The starting design was a 78-residue helical minibinder against a bacterial transcription regulator with a PadR N-terminal domain.

Target sequence: MKILSRAEEIILLSILKLESDAYGVSIREQICKDTGDTWSFASIYTPLDKLRKKGFVKKIKGNPLPERGGKRKFFYEVTPDGKKALIELYKTHRKVWSDVPRIELEFNGGSK

Starting binder: MTEDELWELFELIWDALDEIEEDGDDDEDEEEREELLELLEEAFENNPELFSKEFDFYAEIIRKILDLEDEEEEEEEE

The predicted pose of the binder on its target:
């Protein structure tokens, strides 16, 4: 079982934030909002496809759209397995971060 | 063509190819793959500057199409 990459983690979280409105462009916008970085479409769609093949996201067929020549728009939802993978990653991140001295990181994020 | 329109085109093509992959390959799917490839090539020829910004995704679409074809050609070579 492969662990989530950072790209996969960020994409899954973005899909969760977008709820029923998660598709390529909206995911890109959410990532830019959260990270300050503009990701290429390949940097989004390649990990998305891997997540789908792992069973961590599913594609939802939208209605056919006349402006797309009758072709559908696909949306993404995080599956229960995807949510479990995120929860396990979060637990691991908390453990890895919890013992790092603040002076080494100069970390001030409201730990009090 | 705007950058947002290019992204919509890429997403449309990617989604159509994924639908073909899920449903299996038949005669109607082969025509659709050729139609999608022609649409992509026409957009590239008309908007080379936009495609240079997203060349990695263009390459991924080409690879996805080739993966659907390579299984047959690989067997022929062997």
């Amino acid at each position: 079982m492969k662990i989530l990459s950072r790209a996969e983690e960020i994409i899954l979280l973005s899909i969760l934030k977008l709820e029923s409105d998660a598709y390529g462009v909206s995911i890109r916008e959410q990532i830019c909002k959260d990270t300050g970085d503009t990701w290429s479409f390949a940097s989004i769609y390649t990990p998305l496809d891997k997540l789908r093949k792992k069973g961590f996201v599913k594609k939802i067929k939208g209605n056919p759209l006349p402006e797309r020549g009758g072709k559908r728009k696909f949306f993404y939802e995080v599956t229960p397995d995807g949510k479990k993978a995120l929860i396990e990653l979060y637990k691991t991140h908390r453990k890895v971060w919890s013992d790092v001295p603040r002076i080494e990181l100069e970390f001030n994020g409201g730990s009090k | 063509m705007t950058e947002d329109e290019l992204w919509e085109l890429f997403e449309l093509i990617w989604d159509a190819l994924d639908e073909i992959e899920e449903d299996g390959d038949d005669d109607e799917d082969e025509e659709e793959r050729e139609e999608l490839l022609e649409l992509l090539e026409e957009a590239f020829e008309n908007n080379p500057e936009l495609f240079s910004k997203e060349f990695d995704f263009y390459a991924e679409i080409i690879r996805k199409i080739l993966d659907l074809e390579d299984e047959e050609e690989e067997e022929e070579e062997e």

Helix 1 of the binder made most of the contacts. Its W7, F10 and W14 lay against a helical patch of the target containing F41 and Y45, while its E3, D15 and D18 formed salt bridges with target R28, R68 and K59, respectively. Binder E32 in helix 2 paired with target K71, and binder E54 and F57 in helix 3 met target F41. All structures, and every judgment of whether binding rose, fell or held, were computed rather than measured.

In trial 1, F10L was predicted to leave binding about where it was. Leucine rested against target F41 as phenylalanine had, suggesting that this contact did not require an aromatic ring. The starting design remained the parent, the best design so far and the basis for the next trial.

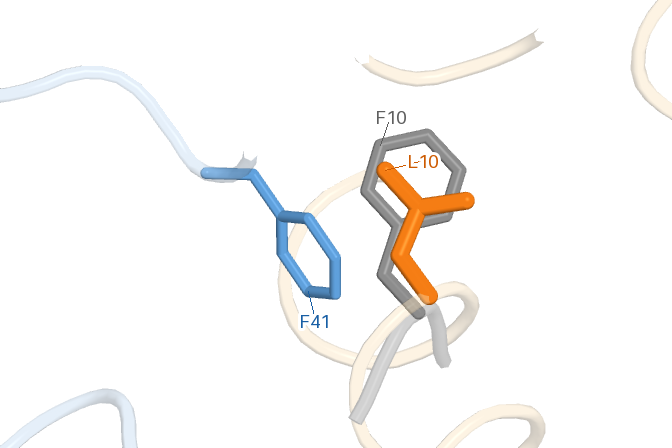
Binder F10L beside target F41, with the old side chain gray, the new one orange and target residues blue. Each close-up shows one of several predicted models, with close polar atoms joined by dashes; the description keeps to bonds found in a majority of the models.

The W7Y+E11S variant of trial 2 gained predicted affinity and became the parent. Y7 kept the tryptophan's packing on target R28 and F41, lost that on S40, and added a hydrogen bond to R28. S11 gave up the glutamate's contacts with target G24, F41 and Y45 and hydrogen-bonded to R68. Nearby, binder E8 picked up target Y23. Neither mutation could be credited alone.

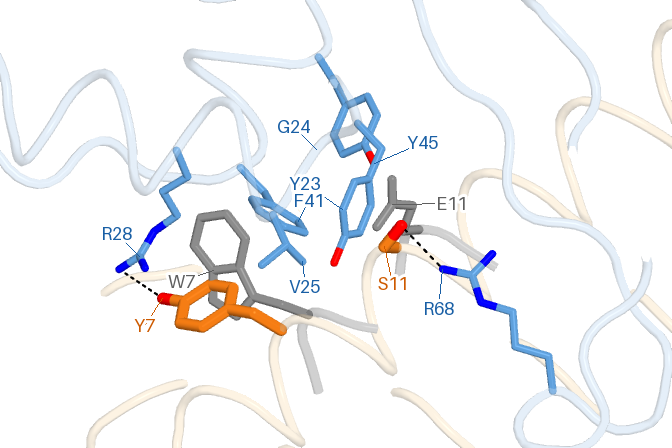
W7Y+E11S among target residues including R28, F41, Y45 and R68.

Trial 3, E54T, came out as strongly affinity-reducing in the prediction and was dropped. The glutamate had lain against target S40 and hydrogen-bonded to the backbone of F41. The variant could not be placed reliably, so the explanation is tentative: a short, branched, uncharged threonine may be unable to replace that bond.

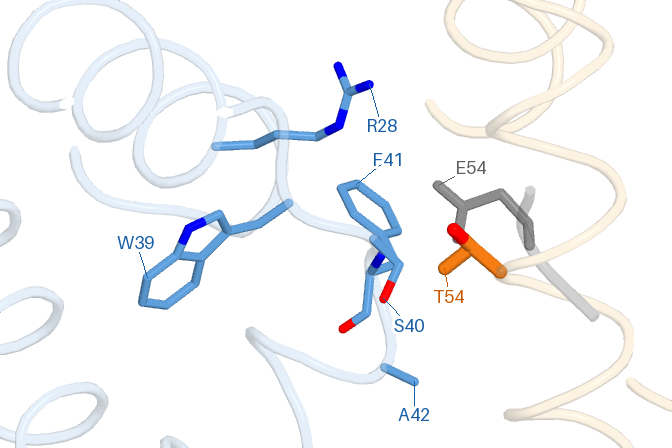
E54T, laid onto the parent's pose, near target S40, F41 and A42.

In trial 4, E8Q+F10Y+F57L greatly reduced predicted affinity and was discarded. In the parent, E8 had contacted target Y23 and V25, F10 had touched F41, and F57 had packed against F41 and Y45. With three interface residues changed and no dependable model of the complex, the loss could not be assigned to any one.

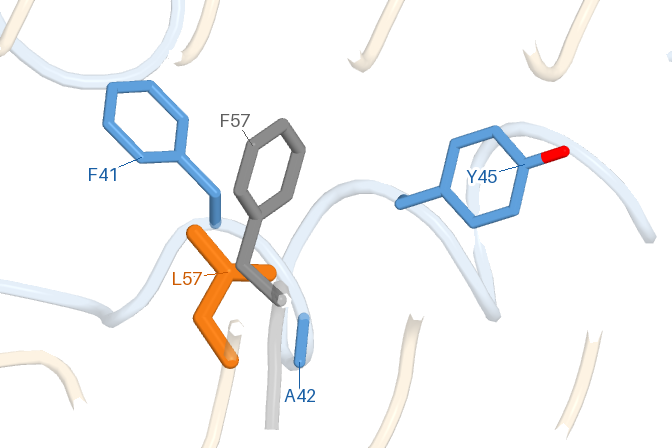
F57L beside target F41, A42 and Y45.

E19W, in trial 5, was predicted to perform worse than the parent, which stayed. The glutamate had rested on target F74, in a region rich in lysine and arginine. A bulky, neutral ring may suit those surroundings less well than an acid, though the variant's position on the target was uncertain.

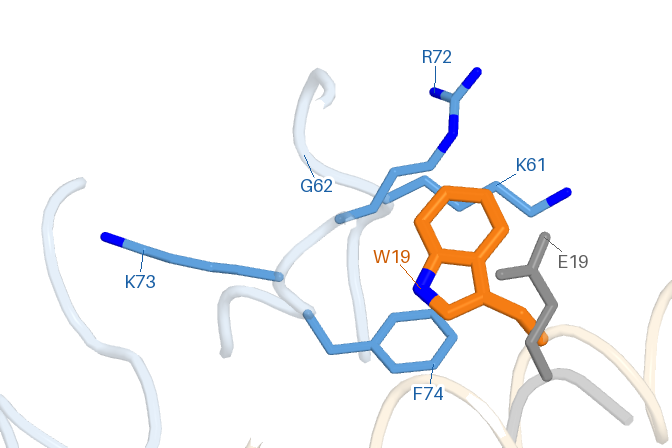
E19W near target K61, R72, K73 and F74.

Placed in the parent in trial 6, D4R shifted predicted binding favorably and was carried forward. The aspartate had sat close to the like charge of target E29. Arginine formed a salt bridge with E29 and packed against it and V25, so the gain plausibly came from turning repulsion into attraction. Binder E19 also gained a salt bridge with target R72.

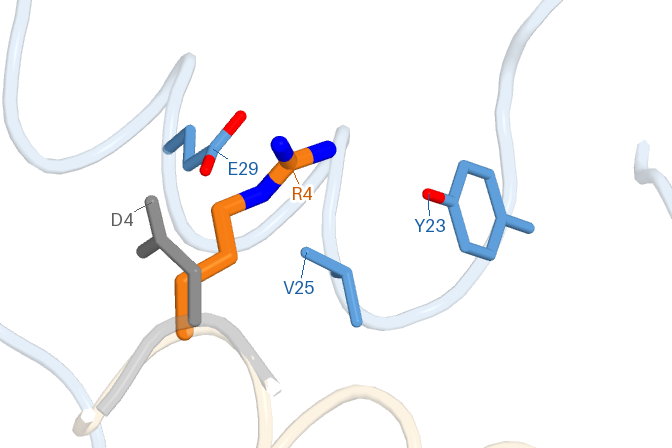
D4R beside target Y23, V25 and E29.

The R4K variant of trial 7 was expected to keep roughly the parent's affinity, and R4 stayed. Lysine preserved the salt bridge with target E29 but lost the packing on V25 and E29. This suggested that positive charge mattered more here than the extra packing.

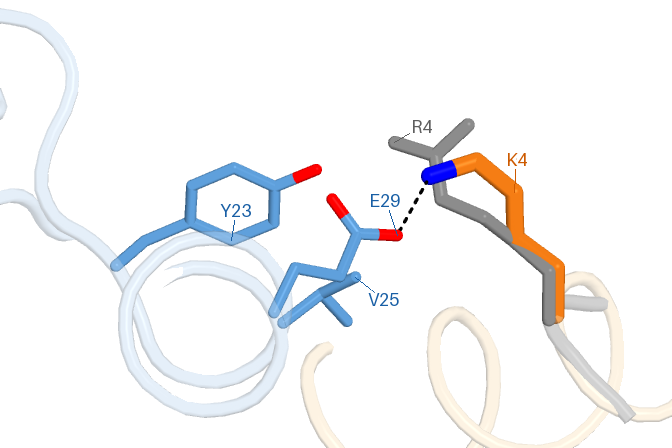
R4K beside target Y23, V25 and E29.

Trial 8 tried F10L on the current parent, where it was computed to be affinity-enhancing and was adopted. Leucine again touched target F41, and binder R4 gained a hydrogen bond to target Y23. The local contact did not explain why a previously neutral mutation now helped; its effect may have depended on the mutations made since.

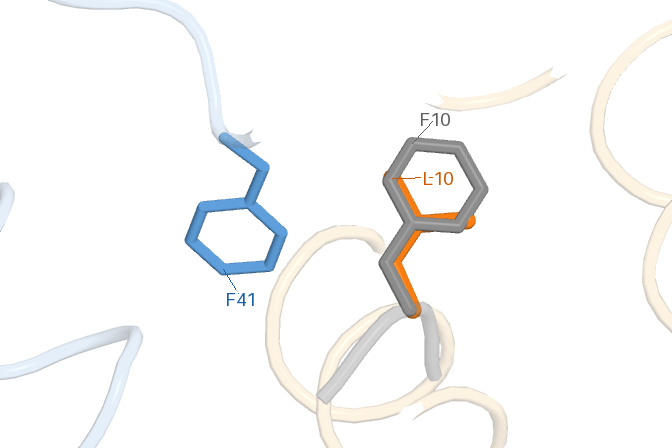
F10L next to target F41.

In trial 9, E60M enhanced predicted affinity and joined the parent. The glutamate, in helix 3, had made no lasting contact with the target. Methionine reached target A42 and Y45, and neighboring binder F57 also settled against A42. A flexible nonpolar side chain apparently extended the hydrophobic interface, outweighing a lost salt bridge between binder E19 and target K61.

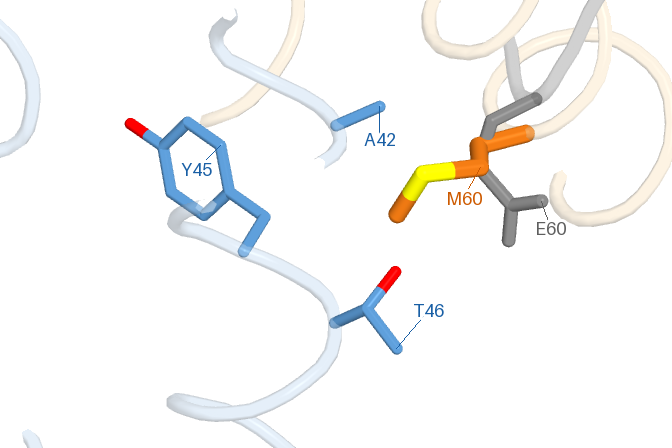
E60M beside target A42, Y45 and T46.

The E45A+F51A+L66R variant of trial 10 outperformed the parent in the prediction and replaced it. None of these binder positions touched the target consistently before or after, and binder E22 lost a salt bridge with target K59. The contacts therefore did not explain the gain, and the three mutations were not tested separately.

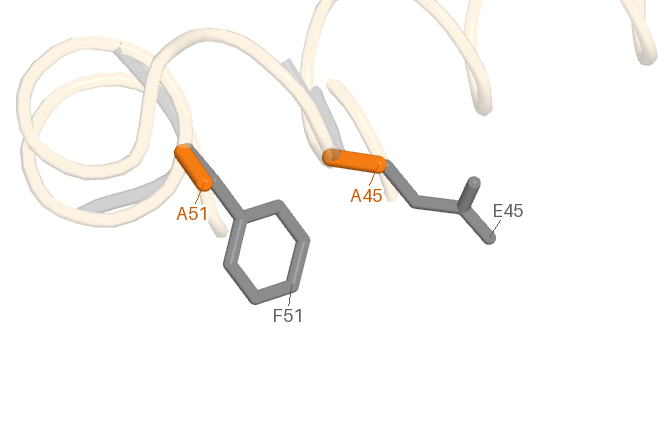
Binder E45A and F51A, with no target residue close enough to be drawn.

In trial 11, M60G shifted predicted binding unfavorably, so M60 was retained. Glycine lost the packing on target A42 and Y45, and binder F57 came away from A42. Glycine also tends to weaken helices, but with both it and glutamate trailing methionine, nonpolar contact was the likeliest source of the advantage.

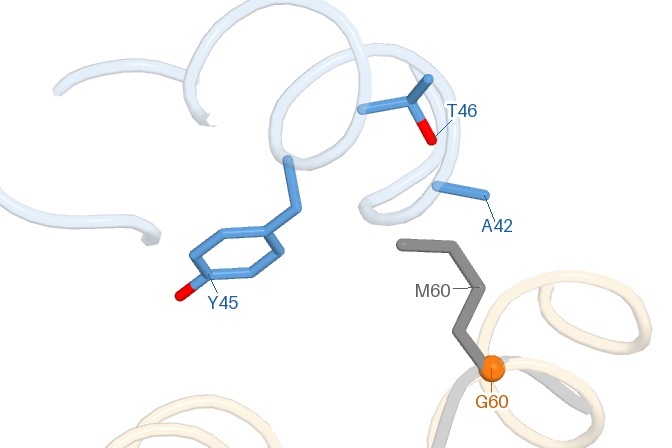
M60G near target A42, Y45 and T46.

Trial 12's reversion, S11E, was expected to hold affinity near that of the parent, which kept S11. Serine had touched target F41 and hydrogen-bonded to R68. Glutamate kept F41, formed a salt bridge with R68 and reached Y23 and V25, including the V25 backbone. However, binder E8 lost target Y23 and binder R4 lost its packing on target E29, so gains and losses may have canceled.

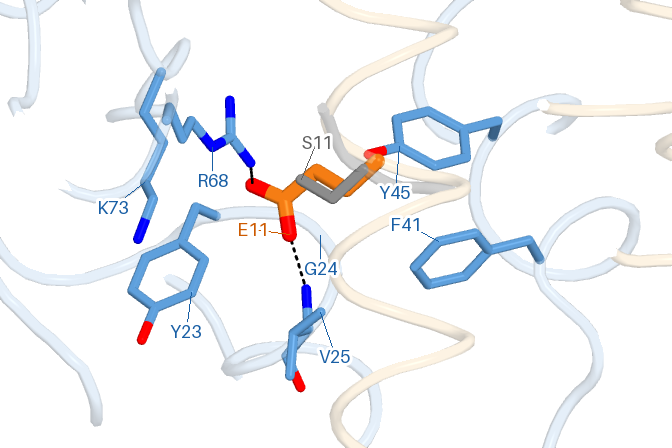
S11E among target residues including Y23, V25, F41 and R68.

D15T, in trial 13, was predicted to be strongly affinity-reducing and was not kept. The aspartate had formed a salt bridge with target R68, hydrogen-bonded to the F74 backbone and packed against K73 and F74. Threonine kept only the packing on F74, and binder E19 lost its salt bridge with target R72. The carboxylate probably anchored helix 1 to this basic loop and the adjoining strand.

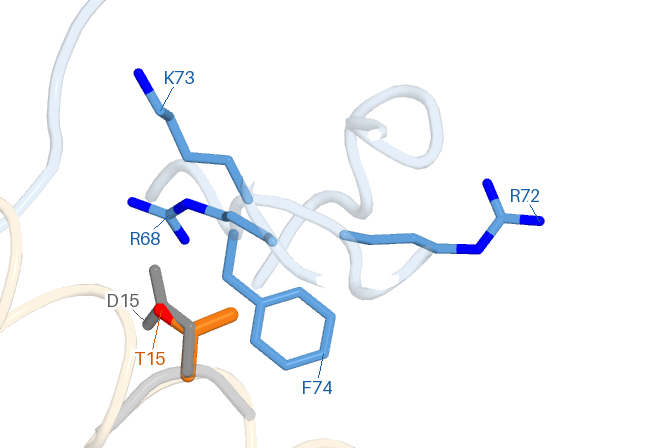
D15T beside target R68, R72, K73 and F74.

In trial 14, E54D reduced predicted affinity, and E54 stayed. Aspartate preserved the contacts with target S40 and F41 and even added a hydrogen bond to the A42 backbone. Elsewhere, binder R4 lost its bond to target Y23, and binder E22 switched from target K61 to K59. The shorter acid may have reached the backbone only by shifting the binder. It cost less than threonine had in an earlier parent, consistent with a need for both charge and length.

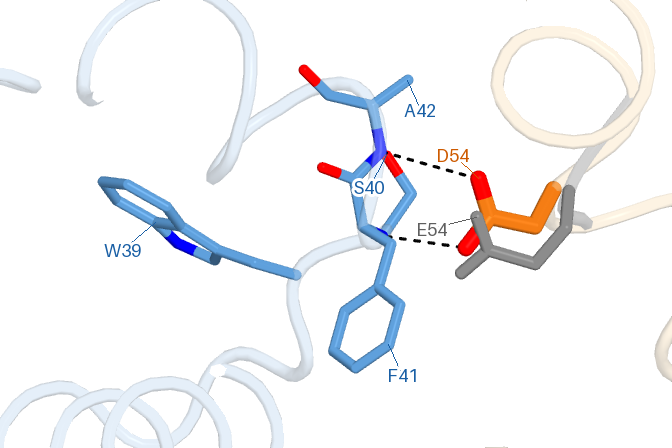
E54D beside target S40, F41 and A42.

L12W, in trial 15, fared worse than the parent in the prediction and was set aside. Like leucine, tryptophan lay against target R68 and K71, and it added a hydrogen bond to the R68 backbone. These contacts did not account for the decline, though the large ring may have fitted the loop less comfortably.

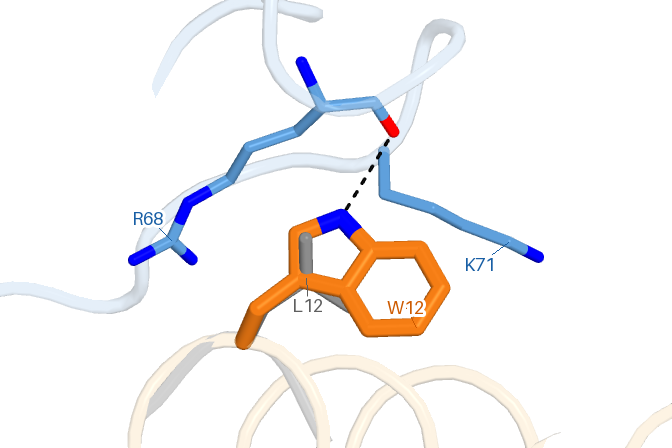
L12W against target R68 and K71.

In trial 16, E8W moved predicted binding in the unfavorable direction and was not adopted. Glutamate had hydrogen-bonded to target Y23, packed on Y23 and V25, and formed a salt bridge with R68. Tryptophan lay against target V25, E67 and R68, with a backbone hydrogen bond to R68, but lost the salt bridge, and both it and binder R4 were left without Y23. The new packing apparently could not replace those polar interactions.

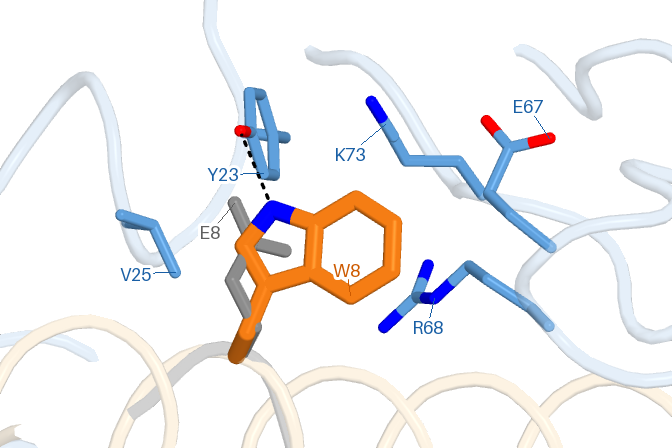
E8W among target residues including Y23, V25, E67 and R68.

The best design overall was the one from trial 10, carrying D4R+W7Y+F10L+E11S+E45A+F51A+E60M+L66R. It was predicted to bind far better than the starting design, with a confidently modelled interface.

Final binder: MTERELYELLSLIWDALDEIEEDGDDDEDEEEREELLELLEEAFANNPELASKEFDFYAMIIRKIRDLEDEEEEEEEE

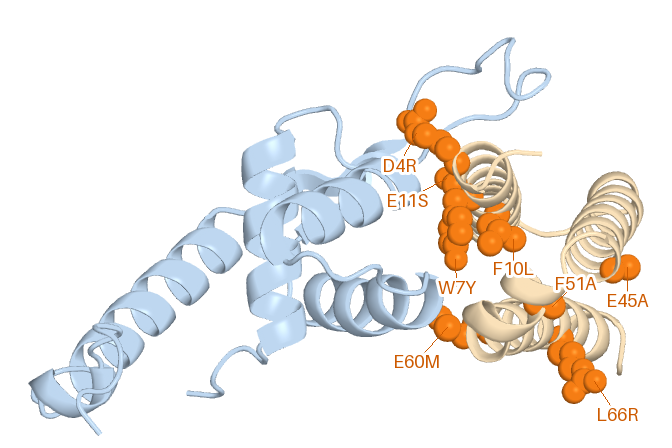
The whole final complex, with the target pale blue, the binder pale orange and the side chains that differ from the start as orange spheres.

The predictions favored a binder that covered the target's F41, A42 and Y45 with nonpolar side chains and matched the charges around them. Binder Y7, L10, W14, F57 and M60 supplied that cover, with methionine at 60 preferred to glutamate or glycine. The clearest requirements were aspartate at binder position 15, engaging target R68 and the F74 backbone, and glutamate at 54, reaching the F41 backbone. Position 4 did best with a positive charge, arginine or lysine, opposite target E29. Glutamates at 8 and 19 suited the target's basic loop, leucine suited 12, and 11 accepted serine or glutamate.

The predictions argued against an acid facing target E29, threonine at binder position 15 or 54, a shorter acid at 54, and tryptophan at 8, 12 or 19. Added bulk or an extra hydrogen bond did not by itself improve predicted binding.